# Side-chain changes in a minibinder modelled against plastocyanin

A phenylalanine in a surface loop was the most distinctive residue of the site studied on plastocyanin from Betaproteobacteria. Two helices of a 93-residue minibinder lay against this loop and its neighbours. All structures and binding outcomes described here were computed predictions, and none was measured.

Target sequence: MTHPLLRRLAAPGLLLALATQAPAATVTVLVNGADGQPAPNVVVQLLPAHPGTYKLPPTPYVIAQRDIHFVPYLTAVPVGAVVRFSNEDPYDHHLRSEPGGPFGNVPPAKDFEMRLPAAVGDKVASTELRFDKVGIVVLGCHLHSSMRGHLFVSETPFVAVTDANGHATIPDVPDGPVDLRTWSPEQLADQASSSRQVTGAAASFDATLNFTPPKPRRRRS

Starting binder: MDDRVVRFIADFVRDIRRFLQNLPGGNIRVRLRITVEDDRGERATFEVVVEKRGKNRRLRRRVLRRLRRALRRLKRLFRGTNLRIEYELEVLD

Backbone model:
């Protein structure tokens, strides 16, 4: 009699093990300008058609003021991210958000202005800000009018900035259809999006900007 | 002429029109003409005329500076291509 049949309930445990993981890929995107050359400082954003559960990547992201520059020049973060701004220069900076777009008429995703005092030895002033609204933030300094940086606040965590060779790498992208979008701080018109298919553990895509970005630094001075 | 270039310039011109028309309290009267010519002599011309009256002369000066900067960037974007971009911006007082 009759109690050996209770051990057949172990079959539900087997079914649970089969449901433990959705496929995910590392996606690499090469971005070129309209001239066919690699384009650095381009945001690559992927929007999966079948969104799963996403988790926010580790924060804070770091943006430094160093040698009268924002470092990095372009940062991409998911909505809800915390960004730490620091002043590594031996003089004060006035960090501020500024309107974006080709005509300076697009409101920043977050409006802020604050003083960051000069660094003294290894003591570096910093502040942390949360970015809860999708969009662009132009970063400026009230004291140094040529000082510009860019923060892209993405609706998805599947976002990266292209390196010097025009490559962006985005981990943990869900399998299936995605929209691929690009954005450059230098663009004068929106980029077209394109549909792509993610399959397997890795995928590679190309994208071409609708313009040729300004060339990086000249060899002579 | 490549339809992508025509769409790009048309979008840029549409955005200029919206930018100028949406200025709060600004006094601005401009005519802008953009001409694109390829290496075969084919030419496309785009025009914007905006007249918006107001008294904010400081806003006008800032707006014109930003517009001129954007137009210079447009011209620079096609440098070294088979396309020649020219523009004429007339400020009407």
């Amino acid at each position: 009699m009759t109690h050996p049949l209770l051990r057949r309930l172990a079959a539900p445990g087997l079914l649970l093990a089969l449901a433990t993981q959705a496929p995910a890929a590392t996606v690499t995107v090469l971005v070129n300008g309209a001239d066919g050359q690699p384009a650095p400082n381009v945001v690559v954003q992927l929007l999966p058609a079948h969104p799963g559960t996403y988790k926010l990547p580790p924060t804070p992201y770091v943006i430094a003021q160093r040698d009268i520059h924002f470092v990095p020049y372009l940062t991409a973060v998911p909505v809800g991210a915390v960004v730490r701004f620091s002043n590594e220069d031996p003089y004060d900076h006035h960090l501020r958000s500024e309107p974006g777009g080709p005509f300076g008429n697009v409101p920043p995703a977050k409006d802020f202005e604050m003083r960051l005092p000069a660094a003294v030895g290894d003591k570096v002033a910093s502040t942390e800000l949360r970015f809860d609204k999708v969009g662009i933030v132009v970063l400026g300094c009230h004291l140094h009018s040529s000082m510009r940086g860019h923060l892209f606040v993405s609706e998805t965590p599947f976002v990266a900035v292209t390196d010097a060779n025009g490559h962006a790498t985005i981990p943990d992208v869900p399998d299936g259809p995605v929209d691929l979008r690009t954005w450059s701080p230098e663009q004068l018109a929106d980029q077209a999006s394109s549909s792509r298919q993610v399959t397997g553990a890795a995928a590679s895509f190309d994208a071409t900007l609708n313009f040729t970005p300004p060339k990086p630094r000249r060899r002579r001075s | 002429m490549d339809d992508r270039v025509v769409r790009f310039i048309a979008d840029f011109v549409r955005d200029i029109r919206r930018f100028l028309q949406n200025l709060p309290g600004g006094n601005i009267r401009v005519r802008l003409r953009i001409t694109v010519e390829d290496d075969r002599g084919e030419r496309a011309t785009f025009e914007v005329v905006v007249e918006k009256r107001g008294k904010n002369r400081r806003l006008r000066r800032r707006v014109l500076r930003r517009l001129r900067r954007a137009l210079r960037r447009l011209k620079r974007l096609f440098r070294g291509t088979n396309l020649r971009i020219e523009y004429e911006l007339e400020v009407l007082d």

Initially, binder residues Phe12, Asp15, Ile16 and Phe19 of helix 1 and Ala70 of helix 2 surrounded target Phe103. Binder Phe12, Arg73, Leu74 and Leu77 met target Leu188. Each mutant was built on and compared with the best design so far, called the reference. All changes were in the binder.

## Arg73Lys + Leu77Gln

In helix 2, Arg73 formed a salt bridge and a backbone hydrogen bond with target Glu186 and touched Leu188, while Leu77 rested against target Leu188 and Phe211. The predicted effect on binding was positive, and this mutant became the reference.

Lys73 kept the salt bridge and the Leu188 contact. Gln77 preserved the leucine's packing and hydrogen-bonded to the Glu186 backbone, although binder Asp15 lost touch with Phe103. Glutamine may have suited this position by combining a nonpolar stem with a polar tip, but the two changes were not separated here.

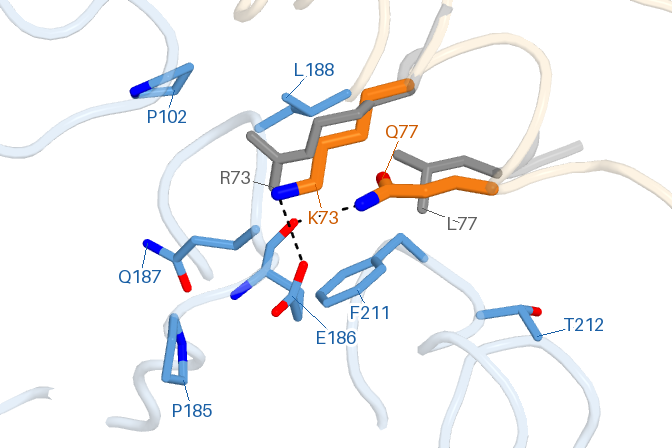
Arg73Lys + Leu77Gln, with old side chains in gray, new ones in orange and target residues, including Glu186, Leu188 and Phe211, in blue. Only one of the repeated predictions is pictured each time, with dashes for its possible hydrogen bonds; the text counts only contacts that most of the models share.

## Ile9Phe + Ala44Arg

Neither Ile9 in helix 1 nor Ala44 in strand 2 touched the target consistently. As a result of the changes, predicted affinity was gained, and both were carried forward. The new side chains also lacked steady target contacts, so the interface did not explain the gain.

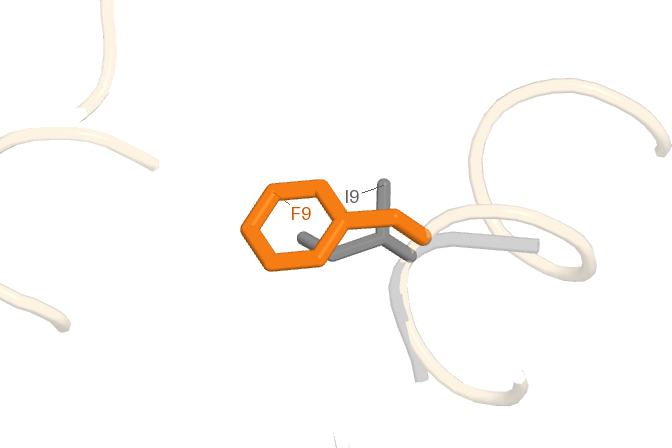
Ile9Phe, with no target residue close enough to be drawn.

## Leu67Trp + Phe78Tyr

Leu67 and Phe78 of helix 2 grazed target Phe103 and Asn210, respectively. The mutant was predicted to bind far less strongly than the reference and was discarded. It could not be placed reliably on the target. Extra bulk may have disturbed the seating of the helix, though either change could have been responsible.

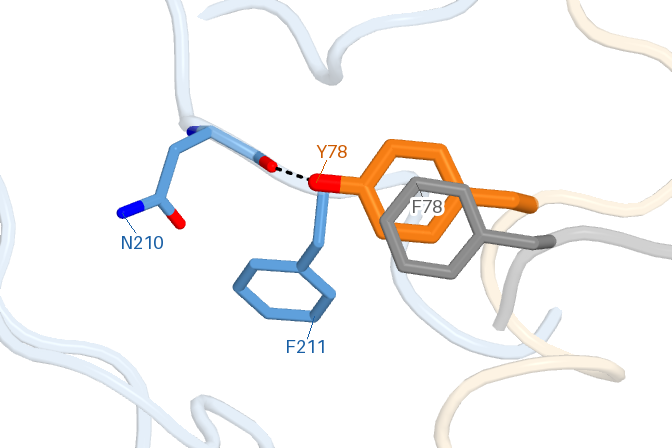
Phe78Tyr near target Asn210 and Phe211.

## Ala70Leu + Phe78Met

Ala70 lay against target Phe103, and Phe78 brushed Asn210. The modelled effect on binding was negative, and the reference stood.

Leu70 reached Pro102 as well as Phe103, and Met78 lightly touched Asn210 and Phe211. Binder Gln77 gained a main-chain hydrogen bond with target Thr212, and binder Thr81 met target Ala34. The added contacts brought no benefit, possibly because leucine crowded the Phe103 loop.

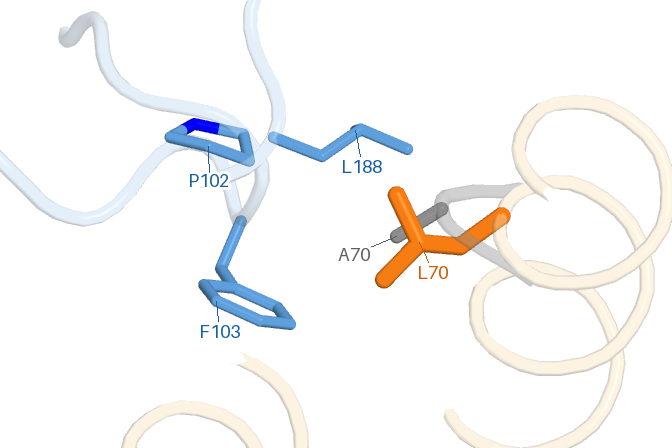
Ala70Leu beside target Pro102, Phe103 and Leu188.

## Phe19Ile + Leu74Ile

Phe19 spanned target Phe103 and Asn105, while Leu74 touched Leu188. With these changes, much of the predicted affinity was lost, and neither was kept.

Ile19 reached Phe103 but not Asn105. Ile74 still met Leu188, but binder Gln77 no longer did. The missing ring at 19, the altered branching at 74, or both may have loosened the fit.

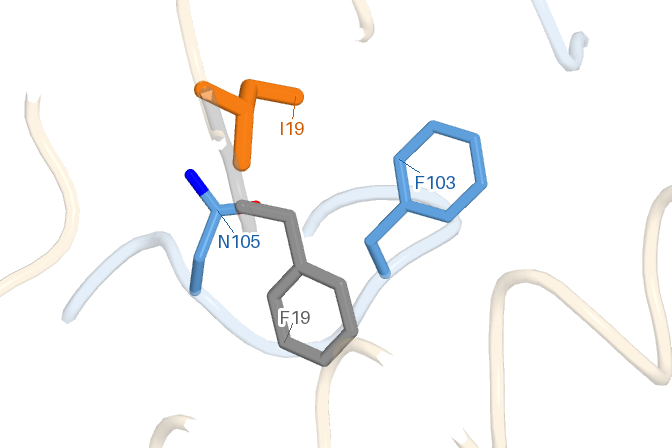
Phe19Ile beside target Phe103 and Asn105.

## Arg66Asp

Arg66 in helix 2 made only marginal contact with target Phe103. The mutant was expected to bind far more weakly than the reference, which was retained. No reliable binding arrangement emerged. This single change suggested that the position needed length or positive charge, since a short carboxylate would face the loop's backbone carbonyls poorly.

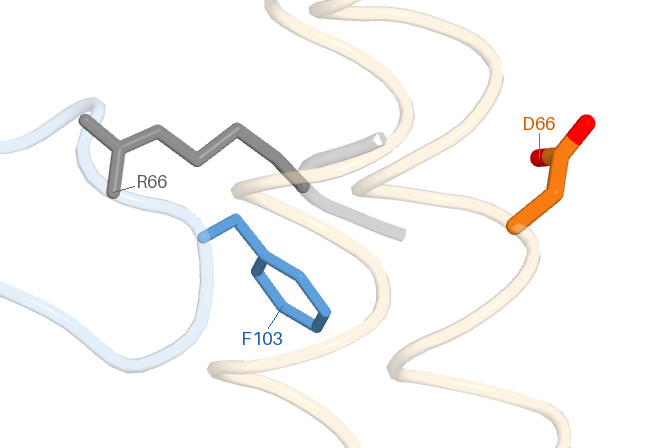
Arg66Asp laid onto the earlier design's pose, near target Phe103.

## Phe8Tyr + Ala70Thr

Phe8 in helix 1 rested on target Ala189 and Asn210, and Ala70 on Phe103. The computed effect on binding was strongly negative, and the pair was dropped. The mutant's position on the target was uncertain. Each change added a hydroxyl at a packing contact, where it may have lacked room or a hydrogen-bond partner.

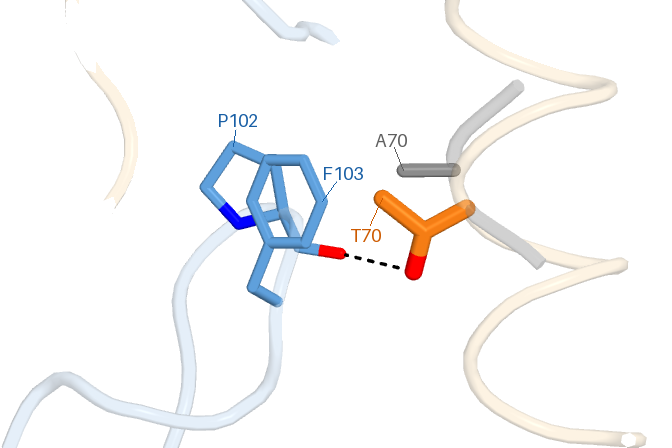
Ala70Thr near target Pro102 and Phe103.

## Lys73Arg

Lys73 formed a salt bridge with target Glu186 and lay against both that residue and Leu188. On reversion to arginine, predicted affinity fell sharply, so lysine stayed.

The binder shifted, and Arg73 touched Leu188 without the salt bridge. Positive charge alone was evidently insufficient. The smaller lysine head group may have fitted better alongside Gln77.

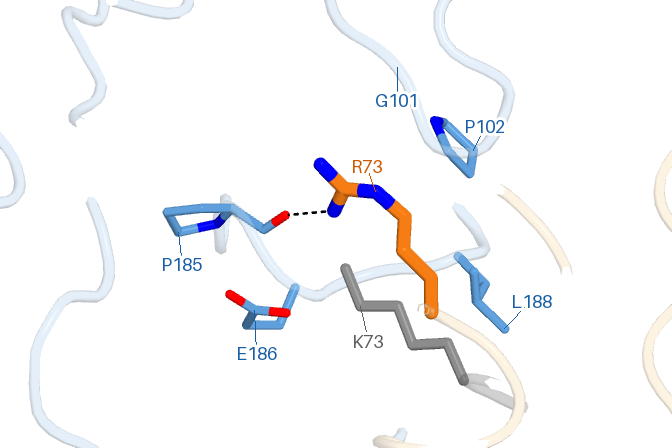
Lys73Arg near target Pro102, Glu186 and Leu188.

## Leu67Tyr + Phe78Pro

Leu67 and Phe78 had only glancing contacts with target Phe103 and Asn210. This mutant was predicted to bind much less strongly than the reference and was set aside. It had no dependable placement on the target. Proline may have distorted helix 2, although an aromatic residue at 67 had also accompanied an earlier large loss.

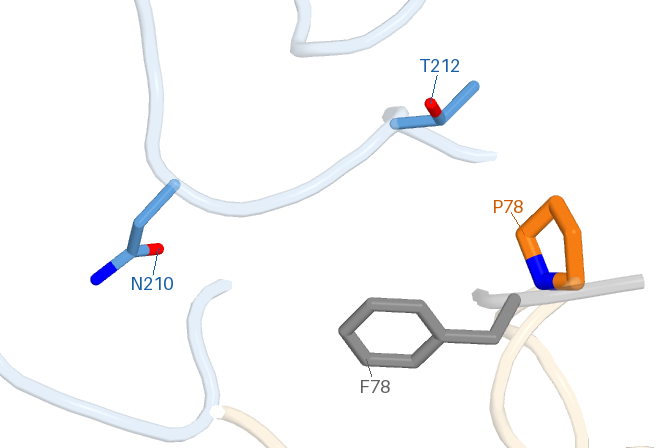
Phe78Pro near target Asn210 and Thr212.

## Leu59Glu

Leu59 in helix 2 had no persistent contact with the target. The effect on predicted binding was positive, and the mutant became the reference.

Glu59 also stayed clear of the target, but binder Arg66 gained a hydrogen bond to the backbone of target Gly104. The benefit was presumably indirect, perhaps arising from glutamate steadying this arginine-rich helix.

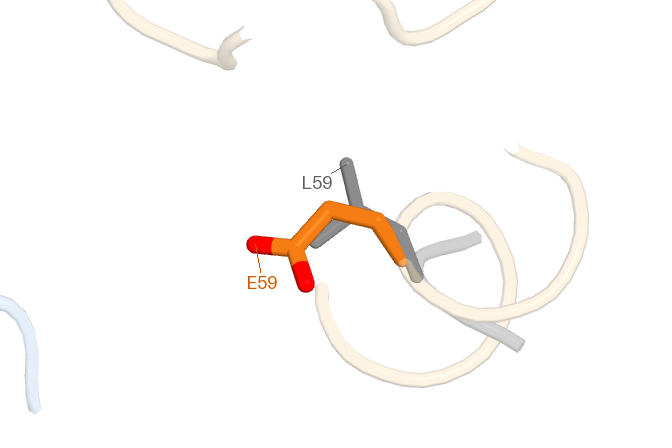
Leu59Glu, with no target residue near enough to be shown.

## Val63Asn + Gln77Tyr

Val63 in helix 2 made no steady target contact, whereas Gln77 hydrogen-bonded to the backbone of target Glu186 and touched Leu188 and Phe211. The changes lowered predicted affinity and were not adopted.

Asn63 remained off the interface. Tyr77 kept the glutamine's contacts, engaged Glu186 further and reached Pro214. However, binder Arg66 lost its bond to Gly104, and Lys73 lost its packing and a backbone hydrogen bond at Glu186. Tyrosine may have displaced its neighbours, or asparagine may have weakened the helix.

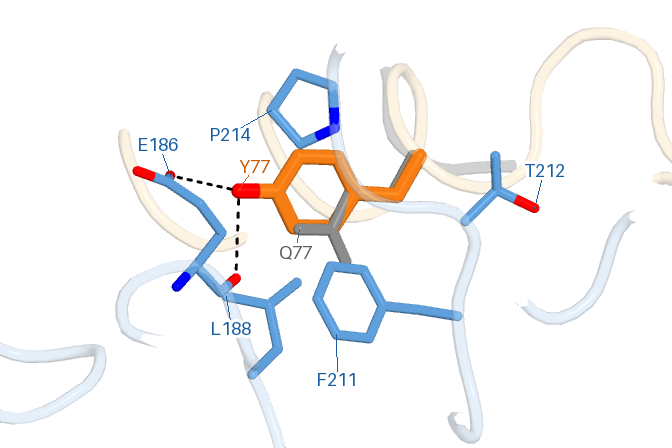
Gln77Tyr among target Glu186, Leu188, Phe211 and Pro214.

## Arg66Lys + Gln77Thr

Arg66 and Gln77 hydrogen-bonded to the backbone of target Gly104 and Glu186, respectively, and Gln77 also touched Leu188 and Phe211. The mutant was modelled to bind about as strongly as the reference, which remained in place.

Lys66 preserved the Gly104 bond, consistent with a preference for a long, basic side chain. Thr77 kept only Phe211, but binder Phe8 gained contact with Leu188 and Asp15 with Phe103, perhaps in compensation.

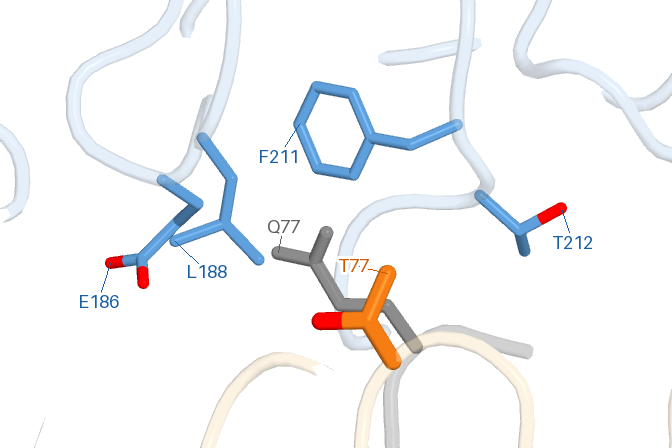
Gln77Thr near target Glu186, Leu188 and Phe211.

## Phe19Leu + Ala70Leu

Phe19 and Ala70 both touched target Phe103, and Phe19 extended to Asn105. The predicted effect on binding was markedly negative, and the reference was unchanged.

Leu19 missed Asn105, and Leu70 again reached Pro102. Binder Asp15 gained contact with Phe103 and Arg66 bonded to its backbone, but Phe12 lost touch with it. The pair seemed to have rearranged the pocket around this target ring unfavourably.

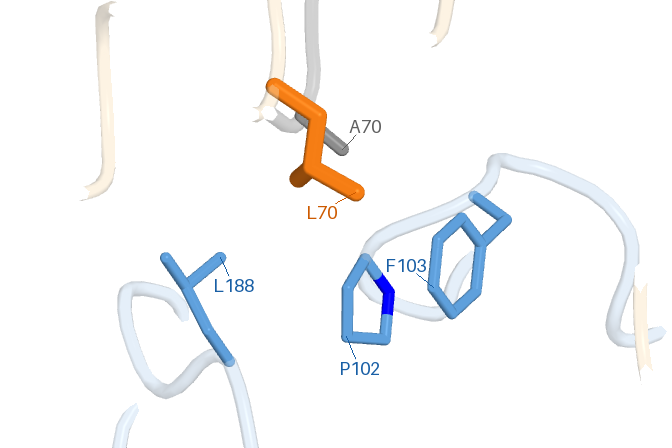
Ala70Leu next to target Pro102, Phe103 and Leu188.

## Ile16Gln + Phe78Leu

Ile16 in helix 1 lay against target Phe103, while Phe78 skimmed Asn210. Predicted affinity dropped steeply, and the changes were discarded. No trustworthy complex was obtained. A polar amide may have suited the nonpolar pocket poorly, though the contribution of Leu78 was unresolved.

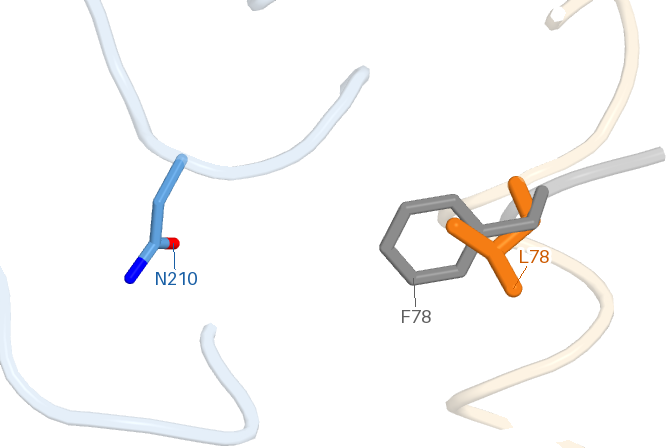
Phe78Leu laid onto the earlier design's pose, near target Asn210.

## Phe12Ile + Lys73Arg

Phe12 bridged target Phe103 and Leu188, while Lys73 touched Leu188 and engaged Glu186 through packing, a salt bridge and a backbone hydrogen bond. The mutant was expected to bind far less strongly than the reference and was not kept.

Ile12 met Leu188 and Ala189 but lost Phe103. Arg73 retained the polar bonds this time but no longer packed against Glu186. Because arginine alone had already caused a large predicted loss, the cost of Ile12 remained uncertain.

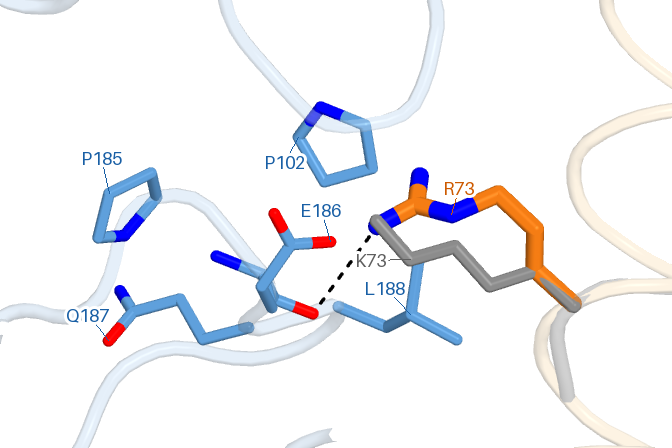
Lys73Arg beside target Pro102, Glu186 and Leu188.

## Final design and preferences of the site

The best design carried Ile9Phe + Ala44Arg + Leu59Glu + Arg73Lys + Leu77Gln. It was predicted to bind far better than the starting binder, with a confidently modelled interface.

Final binder: MDDRVVRFFADFVRDIRRFLQNLPGGNIRVRLRITVEDDRGERRTFEVVVEKRGKNRRERRRVLRRLRRALRKLKRQFRGTNLRIEYELEVLD

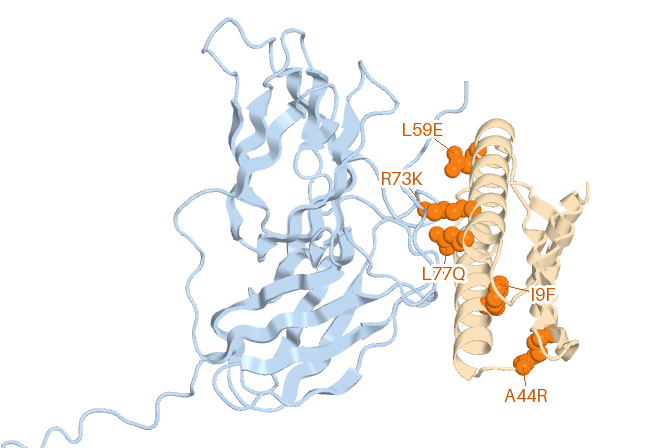
The final complex, with the target in pale blue, the binder in pale orange and side chains differing from the start as orange spheres.

The predictions favoured a nonpolar pocket for target Phe103, formed by binder Phe12, Ile16, Phe19 and a small Ala70. Phe12 and Leu74 covered target Leu188, and Phe8 covered Ala189 and Asn210. At the polar edges, they favoured a long, basic residue at 66 for the Gly104 backbone and lysine at 73 for Glu186. Glutamine suited 77, although threonine was tolerated alongside Lys66. Away from the interface, Glu59 and the Phe9 and Arg44 pair helped.

The clearest choices to avoid were aspartate at 66 and arginine at 73, each tested alone. Paired changes also argued, less firmly, against enlarging 67 or 70, putting tyrosine at 77, adding polarity at 8 or 16, or replacing phenylalanine at 12, 19 or 78. Additional contacts did not by themselves improve predicted binding.